# Reshaping a minibinder for dihydrofolate reductase

Our target is dihydrofolate reductase from Bacillota.

Target sequence: MISIIAAAAKNGVIGAGGKIPWDIPEDMAYFRRITYGGAVIMGRRTYEDIGRPLPGRFNVVVSAKMQTAPEGTALAHSLAEAVEIAGNSGRENIFLCGGAAVYREGLAFADRIYLTVLDKEYSGDVYFPEFSEKEFRLTSYERCDSAPITFCIYDKCRLR

Starting minibinder: MLGMSREEFREIFLFALRKFGVKLSPEKAEEVLKILFSDFENFESFKSLRDLADTFYEQVKPIGGVDKRDATRIVERVYLMVDPPN

Backbone model:
């Protein structure tokens, strides 16, 4: 199963100046809970911001230009290649973890979108890509009691 | 028990300090590290990651050099990299 997992401000911002503009422990805990034991695919800049492989997950880094995989990761030169590598990892669940290019391209691969939506708008220059309500439908949402966020799940639609 | 050595935990902590621009003397950094390591060793005693982050801030506040935002960011970064028992 291939899923996108992201957090976005109410206005769709996911980044500002190459950084995540918020600090919400509840979303970090959610990210680990959802992705643990799976394969995680991230772009080079997202990986460099993290700096180390995520423990307990199979890590794939996407870069057209990198020649050598960072230690503890697999390297792919396209998202399609990354999905193939992750699919051969023995992990049942594959998570597309950003940045913006991975999310945008990932809409063609994903069966599900885990989207944490913050109550506030944030100033930023990077946005979560628009997606069609005809392709992905909101199937679950849960308001967090201790933080100004809502955990949303969108599932890929079937034709009827 | 944490799924990593004390030395590896220290490396993750120091990376977090550099990433967030937190400037501490070596002595203060060691005091903060000891607190953070103990909190993560006792991870199951906290109600949530936010509870750990808030507790950590109150413990390090008297040392100085770590404000609440940075305390939260450090805890989140370390949590991302550490495999606490749970």
């Amino acid at each position: 199963m291939i899923s996108i997992i992201a957090a976005a401000a109410k206005n769709g911002v996911i980044g500002a100046g190459g950084k995540i503009p918020w600090d919400i422990p509840e979303d970090m805990a959610y990210f680990r809970r959802i992705t643990y034991g799976g394969a995680v695919i991230m772009g080079r800049r997202t990986y460099e911001d993290i700096g180390r492989p995520l423990p307990g997950r199979f890590n794939v880094v996407v870069s057209a230009k990198m020649q050598t995989a960072p230690e503890g990761t697999a390297l792919a030169h396209s998202l399609a290649e990354a999905v193939e590598i992750a699919g051969n990892s023995g992990r049942e669940n594959i998570f597309l973890c950003g940045g913006a290019a991975v999310y945008r391209e990932g809409l063609a691969f994903a069966d599900r979108i885990y989207l944490t939506v913050l109550d506030k708008e944030y100033s930023g220059d990077v946005y979560f890509p628009e997606f069609s309500e005809k392709e992905f439908r909101l199937t679950s949402y849960e308001r967090c009691d201790s933080a100004p966020i809502t955990f949303c799940i969108y599932d890929k639609c079937r034709l009827r | 028990m944490l799924g990593m050595s004390r030395e590896e935990f220290r490396e993750i902590f120091l990376f977090a300090l550099r990433k967030f621009g937190v400037k501490l003397s070596p002595e203060k950094a060691e005091e903060v590290l000891k607190i953070l390591f103990s909190d993560f060793e006792n991870f199951e005693s906290f109600k949530s990651l936010r509870d750990l982050a808030d507790t950590f801030y109150e413990q390090v506040k008297p040392i100085g050099g770590v404000d609440k935002r940075d305390a939260t960011r450090i805890v989140e970064r370390v949590y991302l990299m550490v495999d606490p028992p749970n």

Every structure and outcome here reflects a computed view of the interface, and none is a laboratory measurement.

## 1. L80F

We begin by modeling L80F, and it appears to impair binding severely. In the starting design, our incumbent, L80 reaches from binder helix 4 into a hydrophobic patch formed by the target's M28, F31, I50 and L54. With phenylalanine, the binder cannot be placed reliably. The ring is hydrophobic too, so the trouble is probably its size or shape.

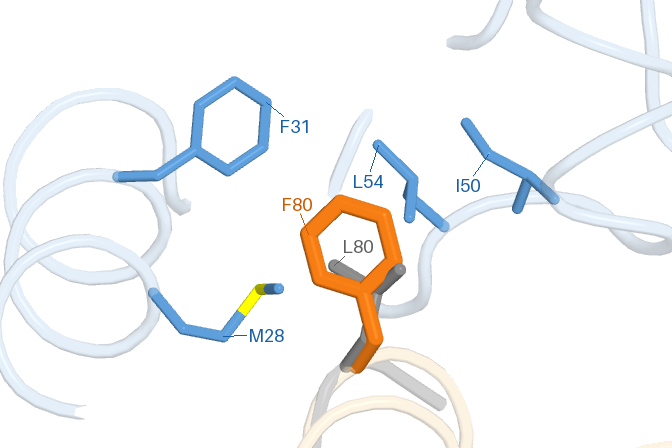
L80F is shown with target M28, F31, I50 and L54, with the old side chain gray, the new one orange and target residues blue. Each close-up shows one of several predicted models, with close polar atoms joined by dashes; the description keeps to bonds found in a majority of the models.

## 2. R50Q

We evaluate R50Q for its effect on binding, and the prediction is strongly unfavorable. R50, on binder helix 3, rests against target P25 and forms a salt bridge with target E26. Glutamine yields no dependable arrangement of the complex. Shorter and uncharged, it presumably cannot replace that anchor.

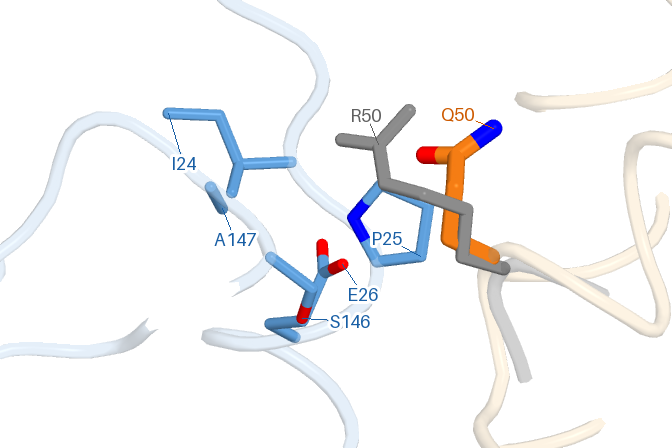
R50Q is shown with target I24, P25, E26, S146 and A147.

## 3. E8D

Here E8D keeps predicted binding about steady. E8, on binder helix 1, forms a salt bridge with target R52, while the shorter aspartate makes no lasting contact. Notice that a salt bridge can apparently be dispensable. With nothing gained, we keep E8.

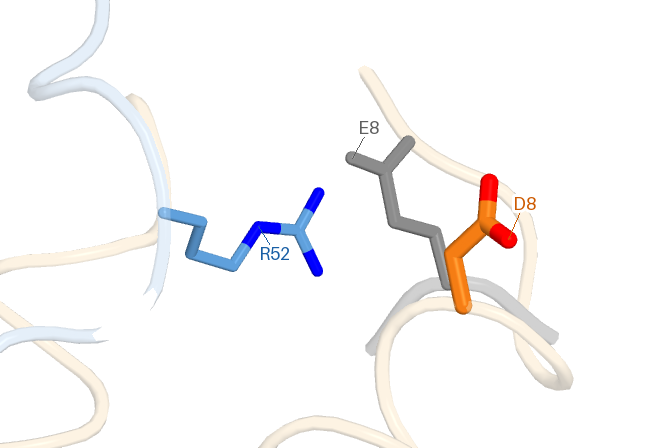
E8D is shown with target R52.

## 4. E11R

What we model next is E11R, which appears to impair binding. E11, also on binder helix 1, only grazes target R52, and arginine finds no consistent partner. A positive charge near R52 may be unwelcome, though the contacts alone do not settle it.

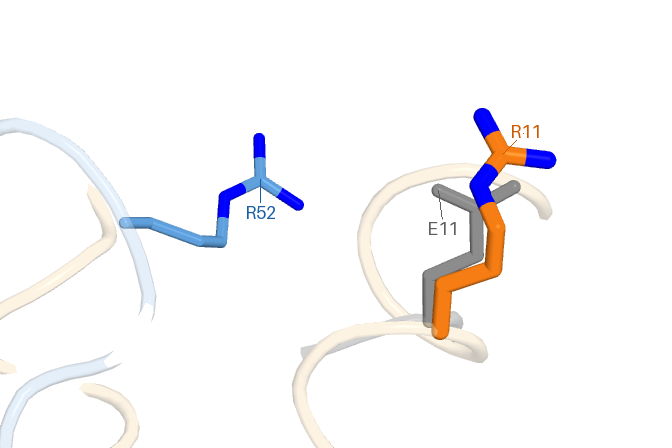
E11R is shown with target R52.

## 5. P84L

For P84L, the computed call on binding is favorable. In the binder's tail, after helix 4, proline lies against target R32, whereas leucine engages that residue through a backbone hydrogen bond. Removing proline's ring may free the backbone to make it.

Binder D83 also gains contact with target P55 and gives up its packing against target Y36. Binder K19 loses its hydrogen bond to the backbone of target D49, and binder E76 loses contact with target M28. This variant becomes the incumbent.

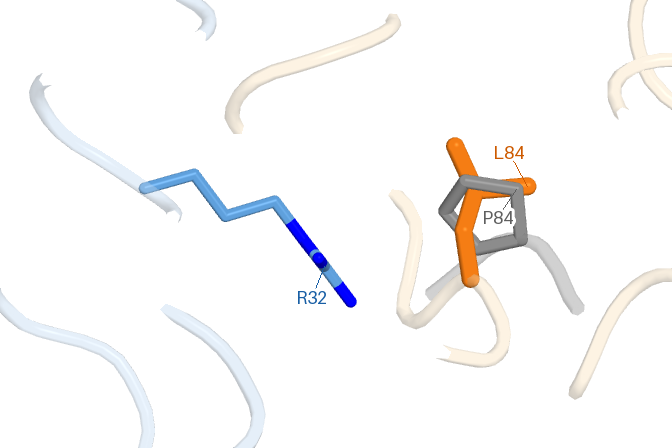
P84L is shown with target R32.

## 6. V82H

Here V82H lowers predicted binding. In the binder's tail, V82 just brushes target P55. Histidine leans on target R32 and hydrogen-bonds to it, including through the backbone. Binder E11 gains a salt bridge with target R52, and binder F15 meets target I50 and G51.

But look at helix 4: binder Y79 loses target M28, and binder L80 loses target I50. That hydrophobic packing may be worth more than the additions.

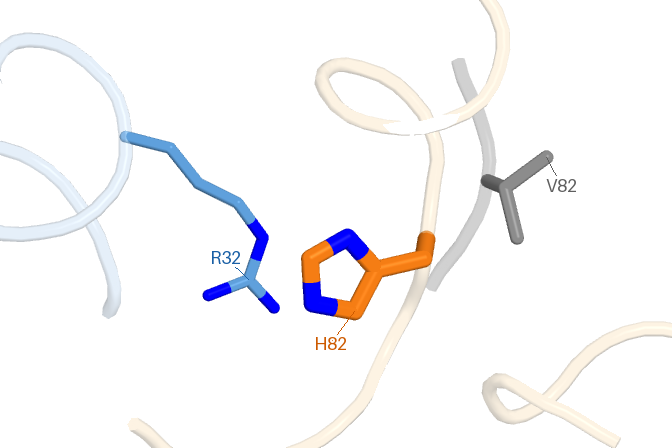
V82H is shown with target R32.

## 7. V82L

Modeled at the same position, V82L appears to impair binding severely. Valine's glancing contact with target P55 gives way to a complex with no trustworthy placement. So faint a contact explains little. Since histidine also fares poorly, the compact, beta-branched valine may help shape the binder's tail.

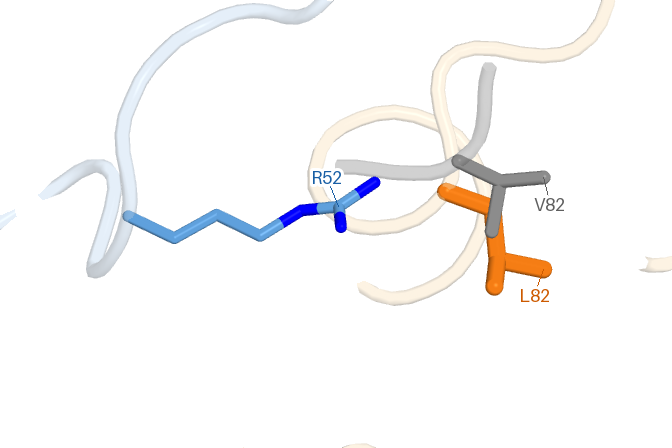
V82L is shown with target R52.

## 8. E76R

We assess E76R, and the binding prediction is unfavorable. E76, on binder helix 4, touches target D23 and P25 and hydrogen-bonds to the backbone of target I24, with its negative charge close to that of D23.

Arginine keeps those contacts, turns the repulsion into a salt bridge and adds packing against I24. The contacts therefore do not explain the result, and they remind us that pairing opposite charges guarantees nothing.

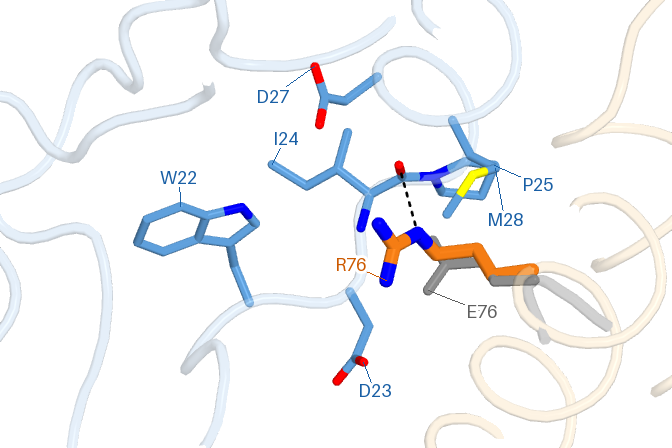
E76R is shown with target W22, D23, I24, P25, D27 and M28.

## 9. D83Q

Here D83Q sharply lowers predicted binding. In the incumbent's tail, D83 hydrogen-bonds to target Y36 and sits against target P55. With glutamine, the binder's position becomes uncertain. Glutamine can form hydrogen bonds too, which suggests that aspartate's charge or shorter reach matters.

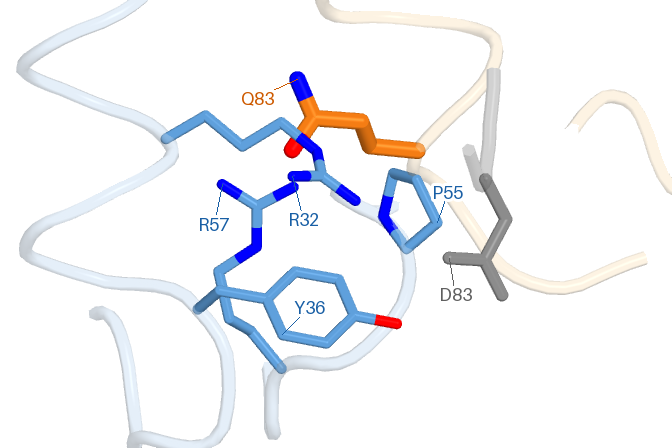
D83Q, laid onto the earlier design's pose, is shown with target R32, Y36, P55 and R57.

## 10. L80K

What we model in this case is L80K, and binding appears to suffer greatly. The binder's leucine nestles among target M28, F31, I50 and L54, while lysine gives no convincing complex. Burying a charge there is probably costly. Taken with L80F, this suggests that the patch selects for both hydrophobicity and shape.

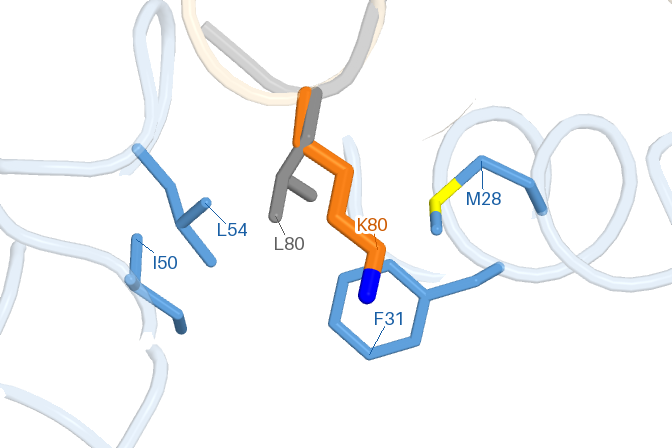
L80K, laid onto the earlier design's pose, is shown with target M28, F31, I50 and L54.

## 11. R50Y

For R50Y, the computed verdict on binding is strongly unfavorable. We again remove the binder arginine that meets target P25 and E26, and again no reliable placement emerges. Neither an aromatic ring nor an amide stands in for it, pointing to the salt bridge with E26 as the likely requirement.

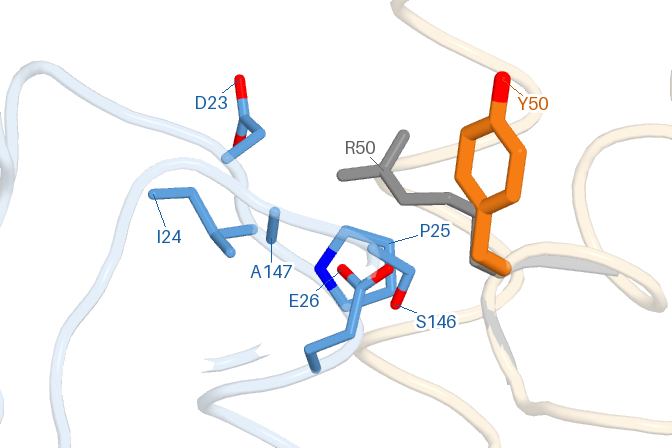
R50Y is shown with target D23, I24, P25, E26, S146 and A147.

## 12. M81V

Here M81V raises predicted binding. M81, at the end of binder helix 4, contacts target I50 and R52, and valine retains only R52. The contacts offer no obvious reason for the gain, although a shorter side chain may have less freedom to lose in the complex. The incumbent now carries P84L and M81V.

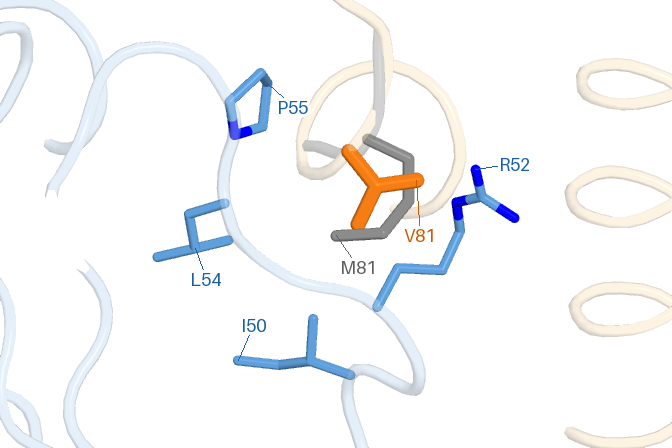
M81V is shown with target I50, R52, L54 and P55.

## 13. L84Y

When we model L84Y, it appears to impair binding. The binder's L84 makes a backbone hydrogen bond to target R32, while tyrosine merely skims target R32 and Y36. Binder N86 also loses its contact with Y36.

There are gains along binder helix 4: R69 hydrogen-bonds to the backbone of target P21, E76 meets target I24, and Y79 makes a backbone hydrogen bond to target R32. Perhaps the bulky ring unsettles the tail enough to outweigh them.

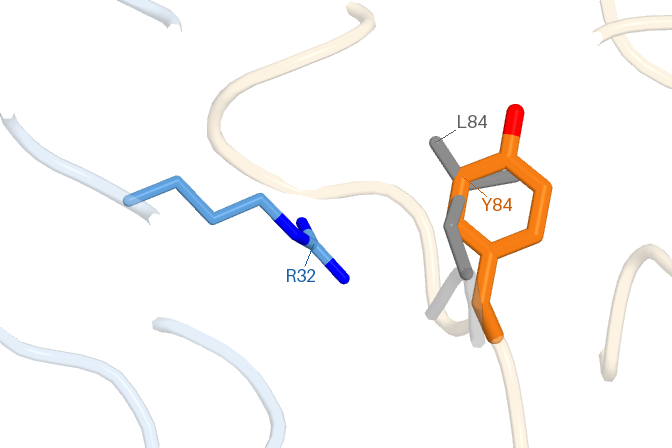
L84Y is shown with target R32.

## 14. I12R

We evaluate I12R, and its predicted effect on binding is strongly unfavorable. I12, on binder helix 1, lies against target R52. Arginine keeps that contact but brings positive charges together.

Binder L49 also loses target M28, binder L80 loses target I50, and binder L84 loses its backbone hydrogen bond to target R32. Local repulsion plausibly shifts the wider interface.

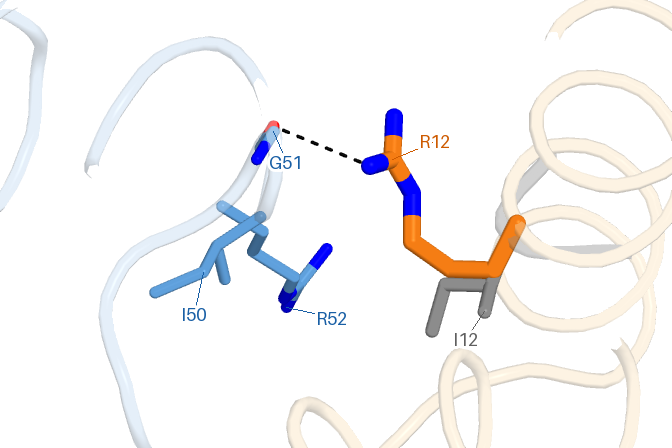
I12R is shown with target I50, G51 and R52.

## 15. E76M

Here E76M raises predicted binding. The binder gives up glutamate's hydrogen bond to the backbone of target I24, but also sheds the negative charge beside target D23. Methionine lies along target D23, I24, P25 and M28.

Recall that arginine also removes the repulsion, yet fares worse. The likely advantage is an uncharged, flexible side chain that packs as far as M28. E76M joins the incumbent.

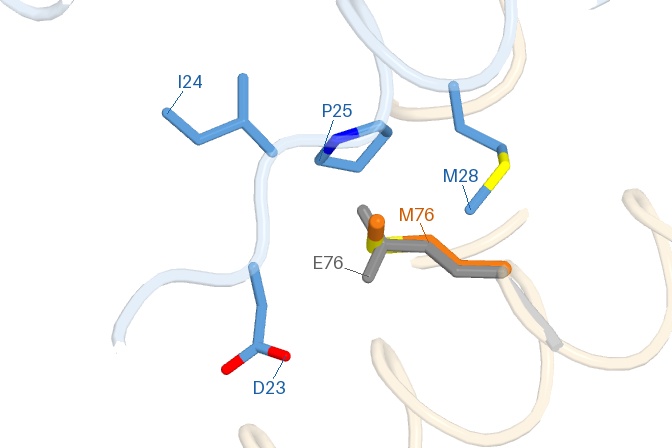
E76M is shown with target D23, I24, P25 and M28.

## 16. L84I

The substitution modeled now is L84I, and it appears to leave binding essentially unaffected. In the current incumbent, L84 has only marginal contact with target R32 and Y36, and isoleucine just grazes R32. Exchanging similar side chains at so loose a contact probably changes little. We keep leucine.

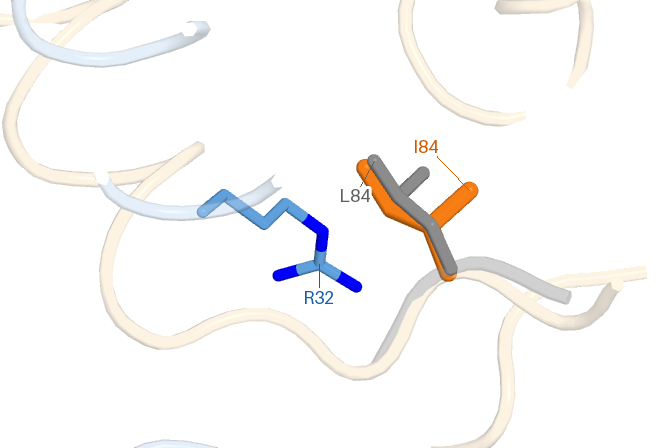
L84I is shown with target R32.

## 17. Y79F

For Y79F, the computed call on binding is neutral. From binder helix 4, either ring rests against target M28, A29 and R32, suggesting that the hydroxyl contributes little. Binder R77 gains a hydrogen bond to the backbone of target D49, with no clear overall benefit. Tyrosine stays.

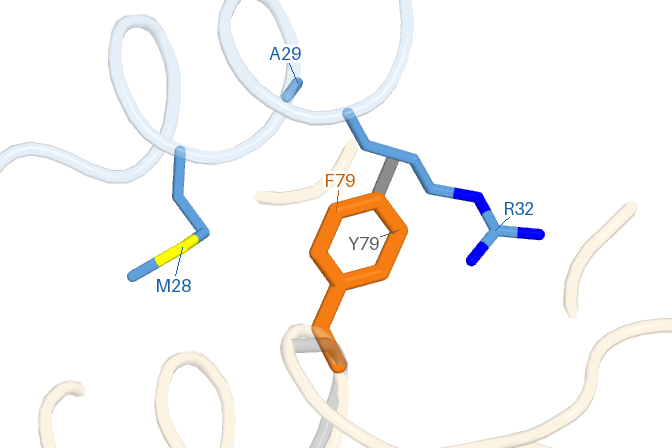
Y79F is shown with target M28, A29 and R32.

## 18. R77K

Here R77K keeps predicted binding about steady. R77, on binder helix 4, touches target I50 and hydrogen-bonds to its backbone. Lysine bonds to the backbone of target D49 instead, and binder F15 gains contact with target G51. Either long, positive donor seems to serve, and the incumbent stands.

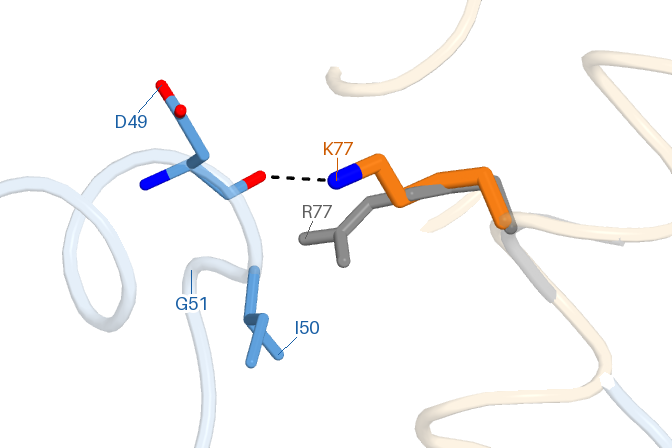
R77K is shown with target D49, I50 and G51.

## What this target wants from a binder

The best design carries E76M, M81V and P84L. It is predicted to bind far better than the start, and its interface is modeled with confidence.

Final sequence: MLGMSREEFREIFLFALRKFGVKLSPEKAEEVLKILFSDFENFESFKSLRDLADTFYEQVKPIGGVDKRDATRIVMRVYLVVDLPN

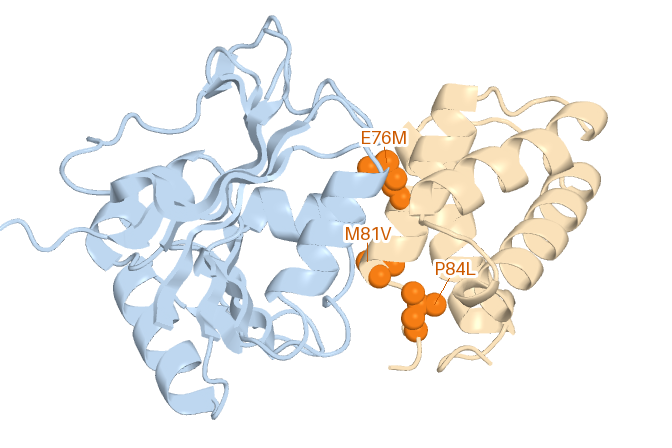
The whole final complex is shown with the target pale blue, the binder pale orange and the side chains that differ from the start as orange spheres.

The predictions favor a hydrophobic face on binder helix 4. That means methionine at 76 along target D23, I24, P25 and M28, an aromatic ring at 79, and leucine at 80 among target M28, F31, I50 and L54. Valine is preferred to methionine at 81, while 77 accepts arginine or lysine.

Around that face, they favor binder R50 paired with target E26, and nonpolar binder I12 against target R52. The binder's tail does best with valine at 82, aspartate at 83, and leucine or isoleucine at 84.

As for what to avoid in the binder, the predictions argue against a ring or a positive charge at 80, losing the charge at 50 or 83, larger side chains at 82, tyrosine at 84, and arginine at 11, 12 or 76.